Designing a minibinder for a reverse transcriptase zinc-binding domain-containing protein

The target is a reverse transcriptase zinc-binding domain-containing protein from Eleusine coracana subsp. coracana.

Target sequence: MKPCFWGRCILSLIRESGRVGRLPKCRFFLWLVAHDRCWTADRLAHRGLEHPEKCPLCDQEDETIDHILVSCVFARQFWFSLLRQVGLQQLSPLPDNKCFMEWWKMASEAAGGLTSRGLNTLIILGAWILWNHRNRCVFDGVSPSLAAALVQAGEERYLWELAGAKGFILFDSPAP

Starting binder, the first template: DEELEDLEFMLASMTAIMAESGASEEQQEEANRLMDEKIERYKNGESMDDLLDEFFDEMFDIYMDTSKGRRKFLKFM

A model of the two together, with the target as the first chain:
Amino acid sequence: MKPCFWGRCILSLIRESGRVGRLPKCRFFLWLVAHDRCWTADRLAHRGLEHPEKCPLCDQEDETIDHILVSCVFARQFWFSLLRQVGLQQLSPLPDNKCFMEWWKMASEAAGGLTSRGLNTLIILGAWILWNHRNRCVFDGVSPSLAAALVQAGEERYLWELAGAKGFILFDSPAP
Amino acid sequence: DEELEDLEFMLASMTAIMAESGASEEQQEEANRLMDEKIERYKNGESMDDLLDEFFDEMFDIYMDTSKGRRKFLKFM
Repeated sequence: MKPCFWGRCILSLIRESGRVGRLPKCRFFLWLVAHDRCWTADRLAHRGLEHPEKCPLCDQEDETIDHILVSCVFARQFWFSLLRQVGLQQLSPLPDNKCFMEWWKMASEAAGGLTSRGLNTLIILGAWILWNHRNRCVFDGVSPSLAAALVQAGEERYLWELAGAKGFILFDSPAP
Repeated sequence: DEELEDLEFMLASMTAIMAESGASEEQQEEANRLMDEKIERYKNGESMDDLLDEFFDEMFDIYMDTSKGRRKFLKFM
């Protein structure tokens, strides 16, 4: 079955968000997310390979890409904190949100208008940070840290803004 | 053709990650050959999704023959 309309548009959304740091890997990651091809534990197990026993961020549930990005308690805390920084905490994933792409679509539609462009860029950033944090936990033995992930998100947002990322300006710029 | 652009982007991105992860020159040449093959098969009517699934498995098999290579590759995915 083809990805939903939102998933098929993901590369267009990334292109519209402007230049992002680590662009090829971030674009590649998000395309994999949209097409359910990320090599999380469930995909590794399908090929008979060694994989983490539980989600490396929460240590409570099996790892899938939707768990890592939206339903994991660590991810939900991360999104709430990140979205609160821009006054959009009401759009944070709820415990019954189980599909990252569906949550993203609903949040973007709820934000509407120009705010949705900034939200989409922030969600792209946040997903990238969650994935990198997960990889540090898996491959570098780092313990999960919400504070570290949020610091990293802030640093990466600043770099993306310097590189001309569109949409973030909508959160920071009351009209002169 | 946006679908062809997406296919080319995905193939090129995987190949670049492979090169950054320490793939030998011979492995990179094989990846480039497979990439060109997938592009030609797409132009002849084959499904992008099927071609990418095949390509990802081929890249995994080419690069993932050791636990060290596998670790580096998966870290950058």

All structures and effects on binding here are computed estimates, and none has been tested by experiment.

The first mutant is Lys75Phe. In the binder's fourth helix, Lys75 lies against target Phe139, forms a salt bridge with Asp140 and makes a backbone hydrogen bond to Asn135. The change is predicted to be neutral for binding, and the template stays. Phe75 keeps the backbone bond and trades the other contacts for packing on Asn135, so the positive charge seems dispensable.

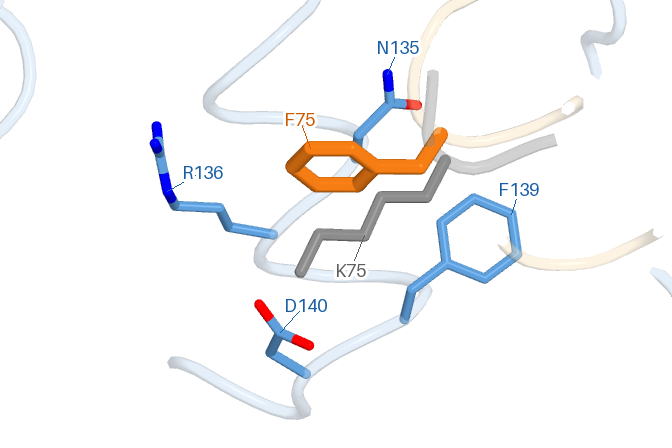
Lys75Phe near target Asn135, Phe139 and Asp140, with the old side chain gray, the new one orange and target residues blue. Throughout, dashed lines are the polar contacts of just the one model drawn; the text goes by what most predictions agree on, which may be fewer bonds.

Next is Asp6Leu/Asp49Glu/Phe73His. Asp6, in the first helix, touches target Leu11 and pairs with Arg15. Asp49, in the third, grazes target His35 and Arg37, while Phe73, in the fourth, grazes Trp39. With these changes applied, predicted binding is reduced, and the mutant is dropped. No reliable complex emerges. Losing the charge opposite Arg15 may matter, but the changes cannot be separated.

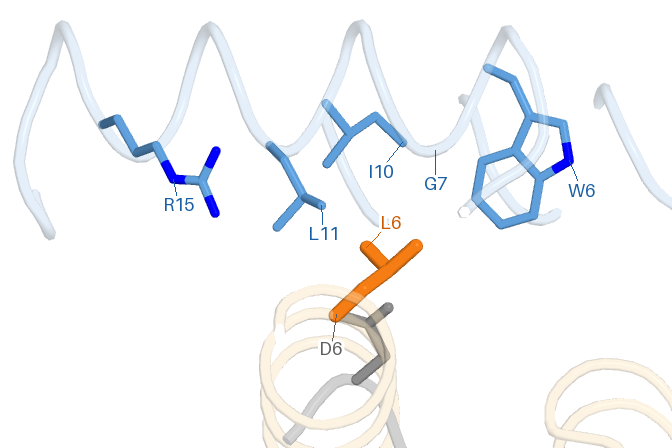
Asp6Leu near target Leu11 and Arg15.

Asp49Glu/Arg71Lys alters the lightly engaged Asp49 along with Arg71, a fourth-helix residue resting on target Phe139. Carrying this pair, the binder is about level with the template in predicted binding, and the template remains. Glu49 reaches target His35, and Lys71 still meets Phe139. Binder Asp6 gains a salt bridge to target Arg27, while binder Glu20 loses one to Lys25. Both changes preserve charge, which probably explains the tolerance.

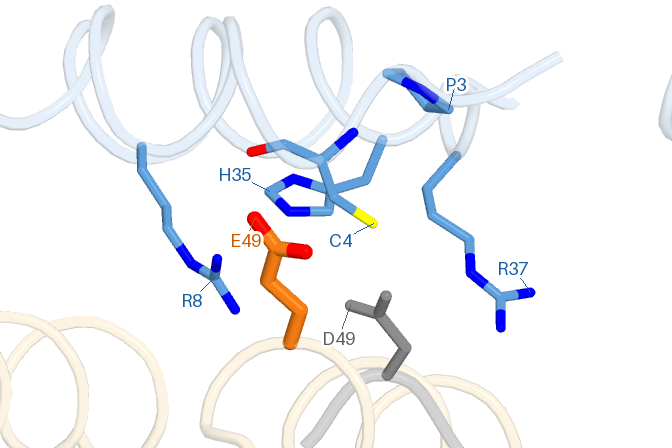
Asp49Glu near target His35 and Arg37.

In Met14Phe/Arg71Gln, the original first-helix methionine contacts target Phe28, and the arginine contacts Phe139. My guess from the model is that the pair leaves binding essentially unchanged, so it is not kept. Phe14 spans target Phe28 and Trp39, Gln71 stays on Phe139, and binder Glu2 and Asp6 gain salt bridges to target Arg15 and Arg27. Extra contacts evidently need not bring a predicted gain.

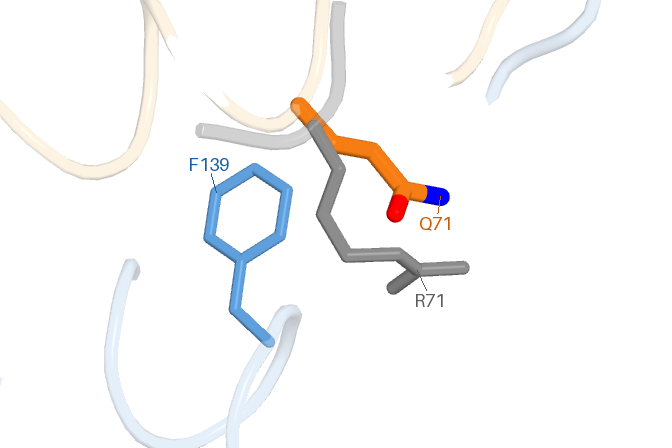
Arg71Gln beside target Phe139.

Met10Phe/Asp53Trp replaces a first-helix methionine lying on target Phe28 and Trp31, and a third-helix aspartate paired with Arg37. On this prediction, the pair would make binding weaker, and it is discarded. The binder has no dependable placement. Bulky rings may crowd the aromatic surface, and Trp53 cannot form the salt bridge, but either change could be responsible.

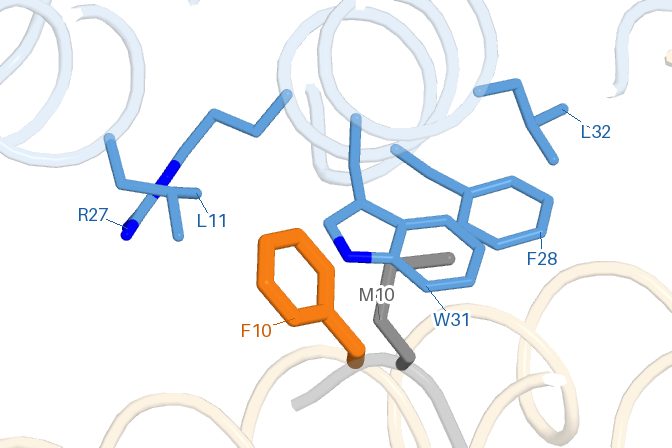
Met10Phe near target Phe28, Trp31 and Leu32.

Glu20Asp shortens a first-helix acid that pairs with target Lys25. It is computed to be neutral for binding, and the template stands. Asp20 has no lasting target contact, while binder Asp6 again finds Arg27. The Lys25 bridge probably contributes little.

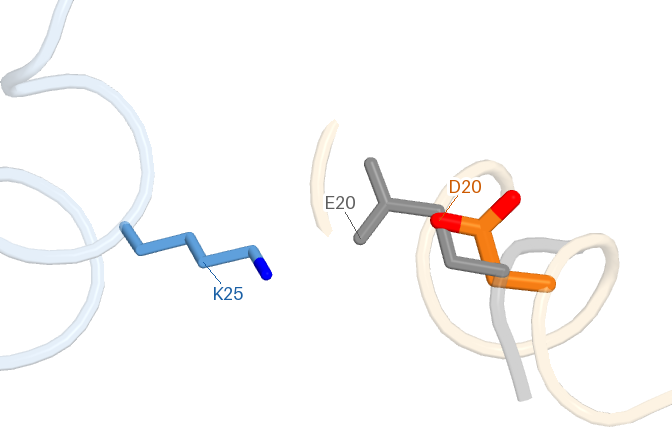
Glu20Asp beside target Lys25.

Met10Lys/Asp61Asn changes the methionine on target Phe28 and Trp31, and a third-helix aspartate paired with Arg47. With both applied, binding is expected to be reduced, and neither is adopted. The model cannot place the binder with confidence. A charge in a hydrophobic contact could be costly, particularly on a target surface already rich in arginine, though the removal of the Asp61 charge may also count.

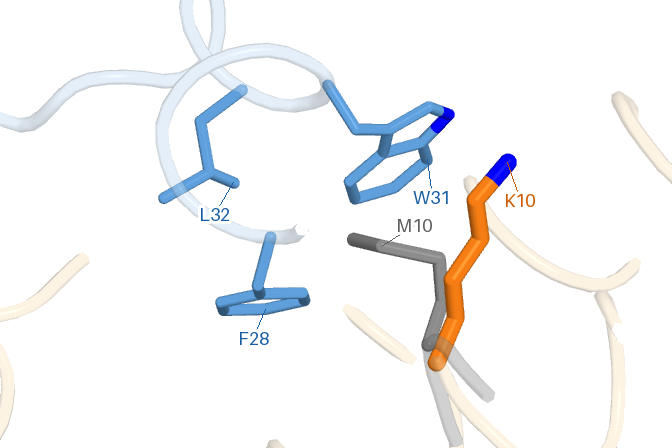
Met10Lys near target Phe28, Trp31 and Leu32.

Asp49Asn/Phe56Ile/Phe73Pro involves Phe56, which sits in the third helix against target Leu32 and Arg37, plus the faint contacts of Asp49 with His35 and Arg37 and of Phe73 with Trp39. Carrying these changes, the binder is predicted to be impaired relative to the template, which is retained. There is no trustworthy pose to inspect. Isoleucine may fill the site poorly and proline may disturb the fourth helix, but neither is tested alone.

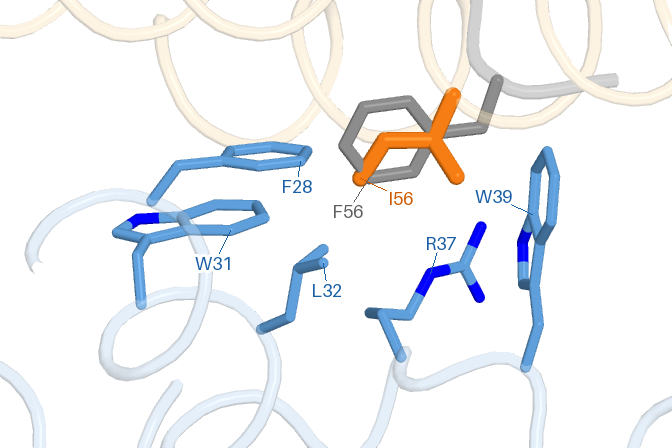
Phe56Ile near target Leu32, Arg37 and Trp39.

Phe56Tyr/Arg70Phe/Lys75Arg alters the ring on target Leu32 and Arg37, a fourth-helix arginine without a steady partner, and the lysine by Asn135, Phe139 and Asp140. My guess from the prediction is that this set strengthens binding, and it becomes the template. Tyr56 adds packing on target Phe28 and hydrogen bonds to Trp39 and the Arg37 backbone. Phe70 reaches target Leu49, and Arg75 preserves the lysine's contacts. Other contacts shift, including loss of the bridge from binder Asp57 to target Arg47. The new hydroxyl and hydrophobic contact are both plausible contributors, although the credit belongs to the set.

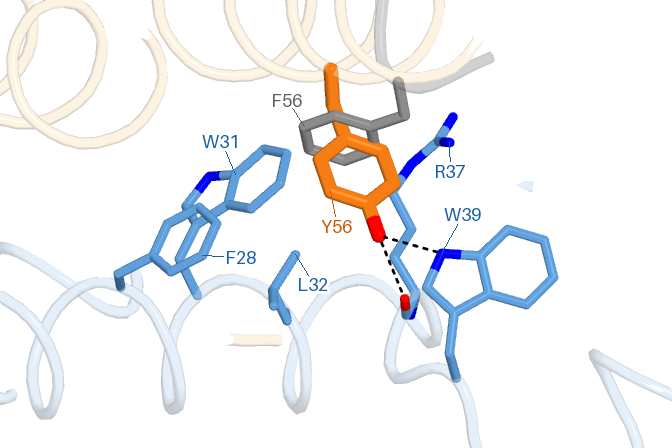
Phe56Tyr near target Phe28, Leu32, Arg37 and Trp39.

Next comes Phe9Met/Asp57Pro/Leu74Pro. In this template, first-helix Phe9 touches target Pro24 and Arg27, third-helix Asp57 pairs with Arg37, and fourth-helix Leu74 nestles against Trp39, Leu44 and Phe139. On this prediction, the changes would make binding much weaker, and they are set aside. No convincing complex forms. Proline lacks the backbone hydrogen that a helix needs, so placing it in both of these contacting helices is the likeliest cause.

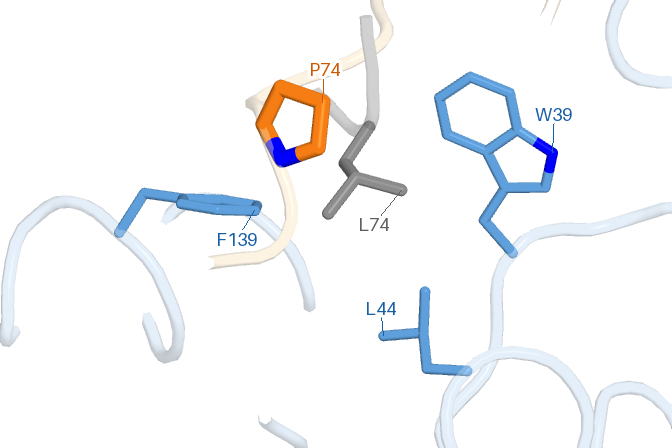
Leu74Pro near target Trp39, Leu44 and Phe139.

Phe76Ile changes a residue at the end of the fourth helix that leans on target Lys25. It is predicted to be favorable for binding and joins the template. Ile76 still touches Lys25. Elsewhere, binder Met10 reaches target Arg27, Phe70 reaches Leu44 and Asp49 hydrogen bonds to Trp31, while Arg75 loses its backbone bond to Asn135. The local contact does not explain the gain; perhaps the smaller side chain lets the binder settle differently.

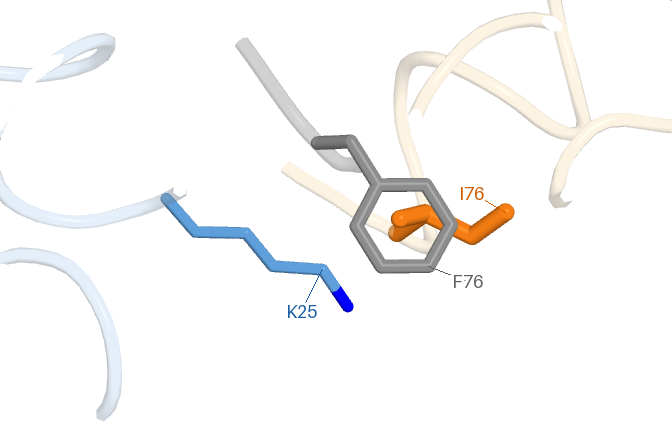
Phe76Ile beside target Lys25.

Asp49Val replaces the aspartate that now hydrogen bonds to target Trp31 and touches His35. With it applied, modeled binding is greatly reduced, so Asp49 stays. Val49 contacts target Lys2 and His35 but cannot make the hydrogen bond. Binder Met10, Met48 and Asp53 also lose packing on target Arg27, Leu11 and Trp31, respectively. Since glutamate was tolerated in an earlier pair, this position may prefer an acid, and branched valine is also a poor helix former.

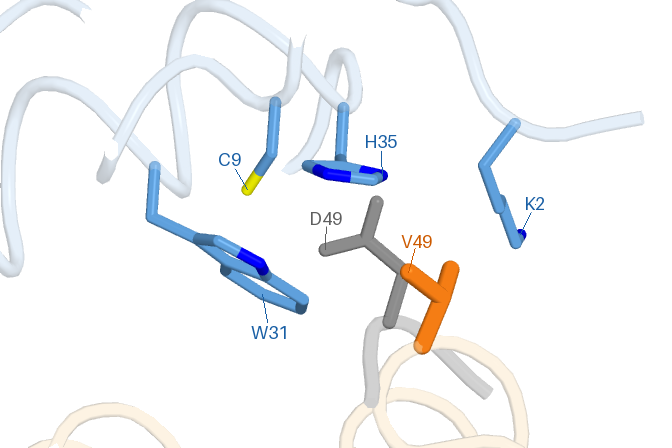
Asp49Val near target Lys2, Trp31 and His35.

Asp53Glu/Phe60Glu lies in the third helix. Asp53 pairs with target Lys2 and Arg37 and touches Trp31, while Phe60 rests on Trp39. Carrying both changes, the binder is improved in predicted binding and becomes the template. Glu53 gives up Lys2, keeps Arg37 and Trp31, and hydrogen bonds to His35. Glu60 hydrogen bonds to Trp39 and forms salt bridges with Arg43 and Arg47. Long acids appear to suit this basic patch, though their contributions are not separated. Binder Asp49 loses its bond to target Trp31, so that bond alone is unlikely to explain the valine result.

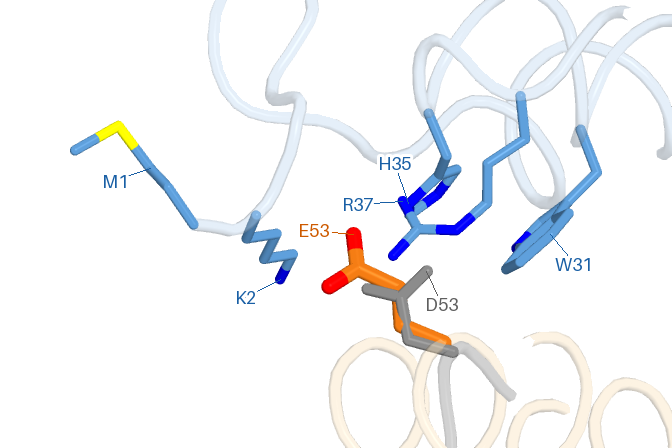
Asp53Glu near target Lys2, Trp31, His35 and Arg37.

Met64Leu changes a third-helix residue that only brushes target Arg47 and Leu49. My guess from the model is that it leaves binding about the same, and the template is unchanged. Leu64 just skims Arg47, suggesting that this position is too peripheral for a similar side chain to matter.

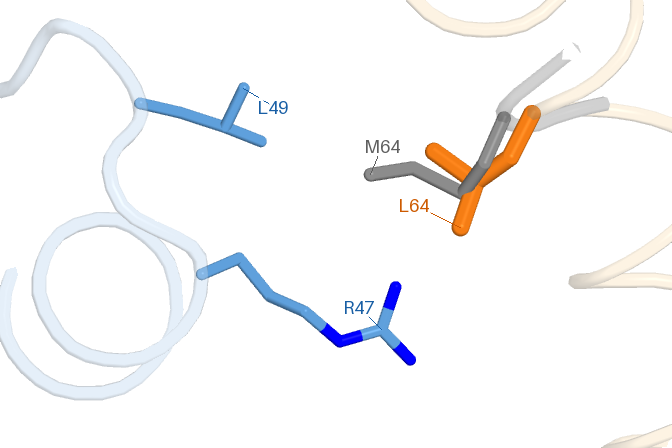
Met64Leu near target Arg47 and Leu49.

Phe9Asn/Ile17Val is in the first helix, where Phe9 now covers target Arg22, Pro24 and Arg27, and Ile17 touches Lys25 and Phe28. On this prediction, the pair would make binding stronger, and it enters the template. Asn9 retains only Arg27, and Val17 only Phe28. Binder Ser13 gains a hydrogen bond to target Arg27 and Phe73 packs against Trp39, while the bridge from Asp6 to Arg27 and some third-helix packing disappear. Smaller side chains may let the helix seat better, but the contacts give no clear explanation.

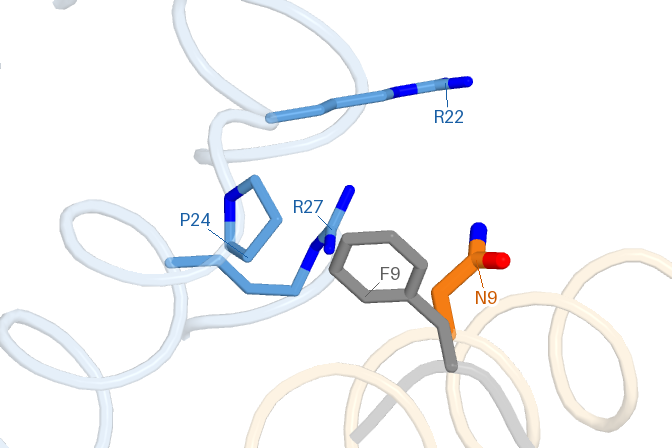
Phe9Asn near target Arg22, Pro24 and Arg27.

Met64Leu is tried on this template, where Met64 has no persistent target contact. It is predicted to be neutral for binding and is not carried forward. Leu64 likewise finds no partner, consistent with a position outside the interface.

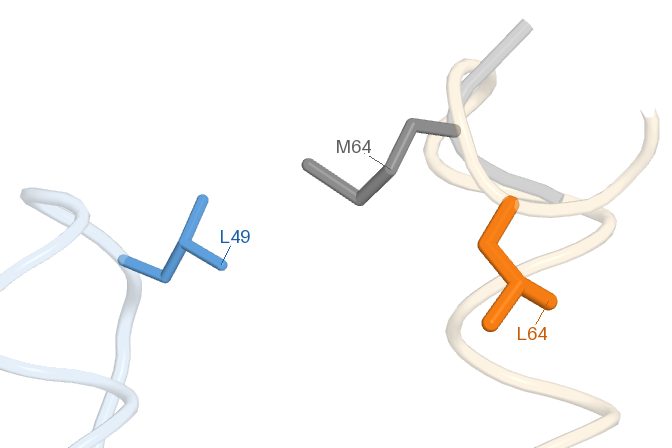
Met64Leu near target Leu49.

The best design carries Phe9Asn/Ile17Val/Asp53Glu/Phe56Tyr/Phe60Glu/Arg70Phe/Lys75Arg/Phe76Ile. Its modeled interface is confident, and its predicted binding is far better than that of the starting binder.

Final sequence: DEELEDLENMLASMTAVMAESGASEEQQEEANRLMDEKIERYKNGESMDDLLEEFYDEMEDIYMDTSKGFRKFLRIM

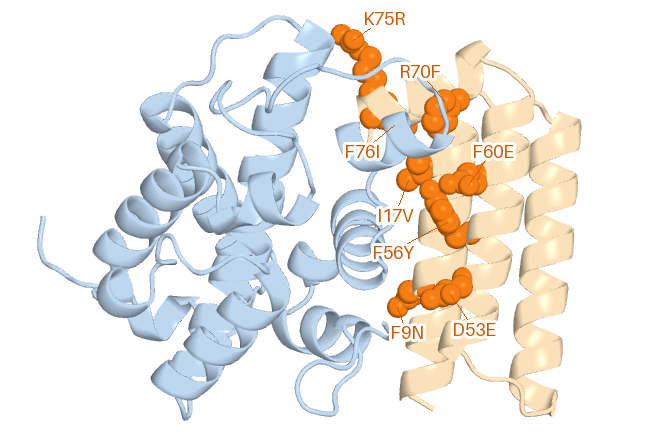
The final complex, with the target pale blue, the binder pale orange and side chains that differ from the start as orange spheres.

The predictions favor a hydrophobic center bordered by acids. Binder Met10, Met14, Val17, Leu52 and Met77 cover the surface around target Phe28 and Trp31, with Tyr56 adding both a ring and a hydrogen bond to Trp39. Binder Phe70, Phe73 and Leu74 extend the cover across target Trp39, Leu44, Leu49 and Phe139. Around the edge, binder Glu2 and Asp6 meet target Arg15, Glu53 and Asp57 meet Arg37, and Glu60 meets Arg43 and Arg47.

The models also favor isoleucine over phenylalanine at binder position 76 and, as a pair, smaller residues at 9 and 17. Positions 20, 64, 71 and 75 tolerate the replacements tried. The clearest thing to avoid is valine in place of the acid at 49. On evidence from combined changes only, the predictions also argue against prolines in the contacting helices, a ring or positive charge at 10, loss of the ring at 56, and removal of acids facing the target's arginines.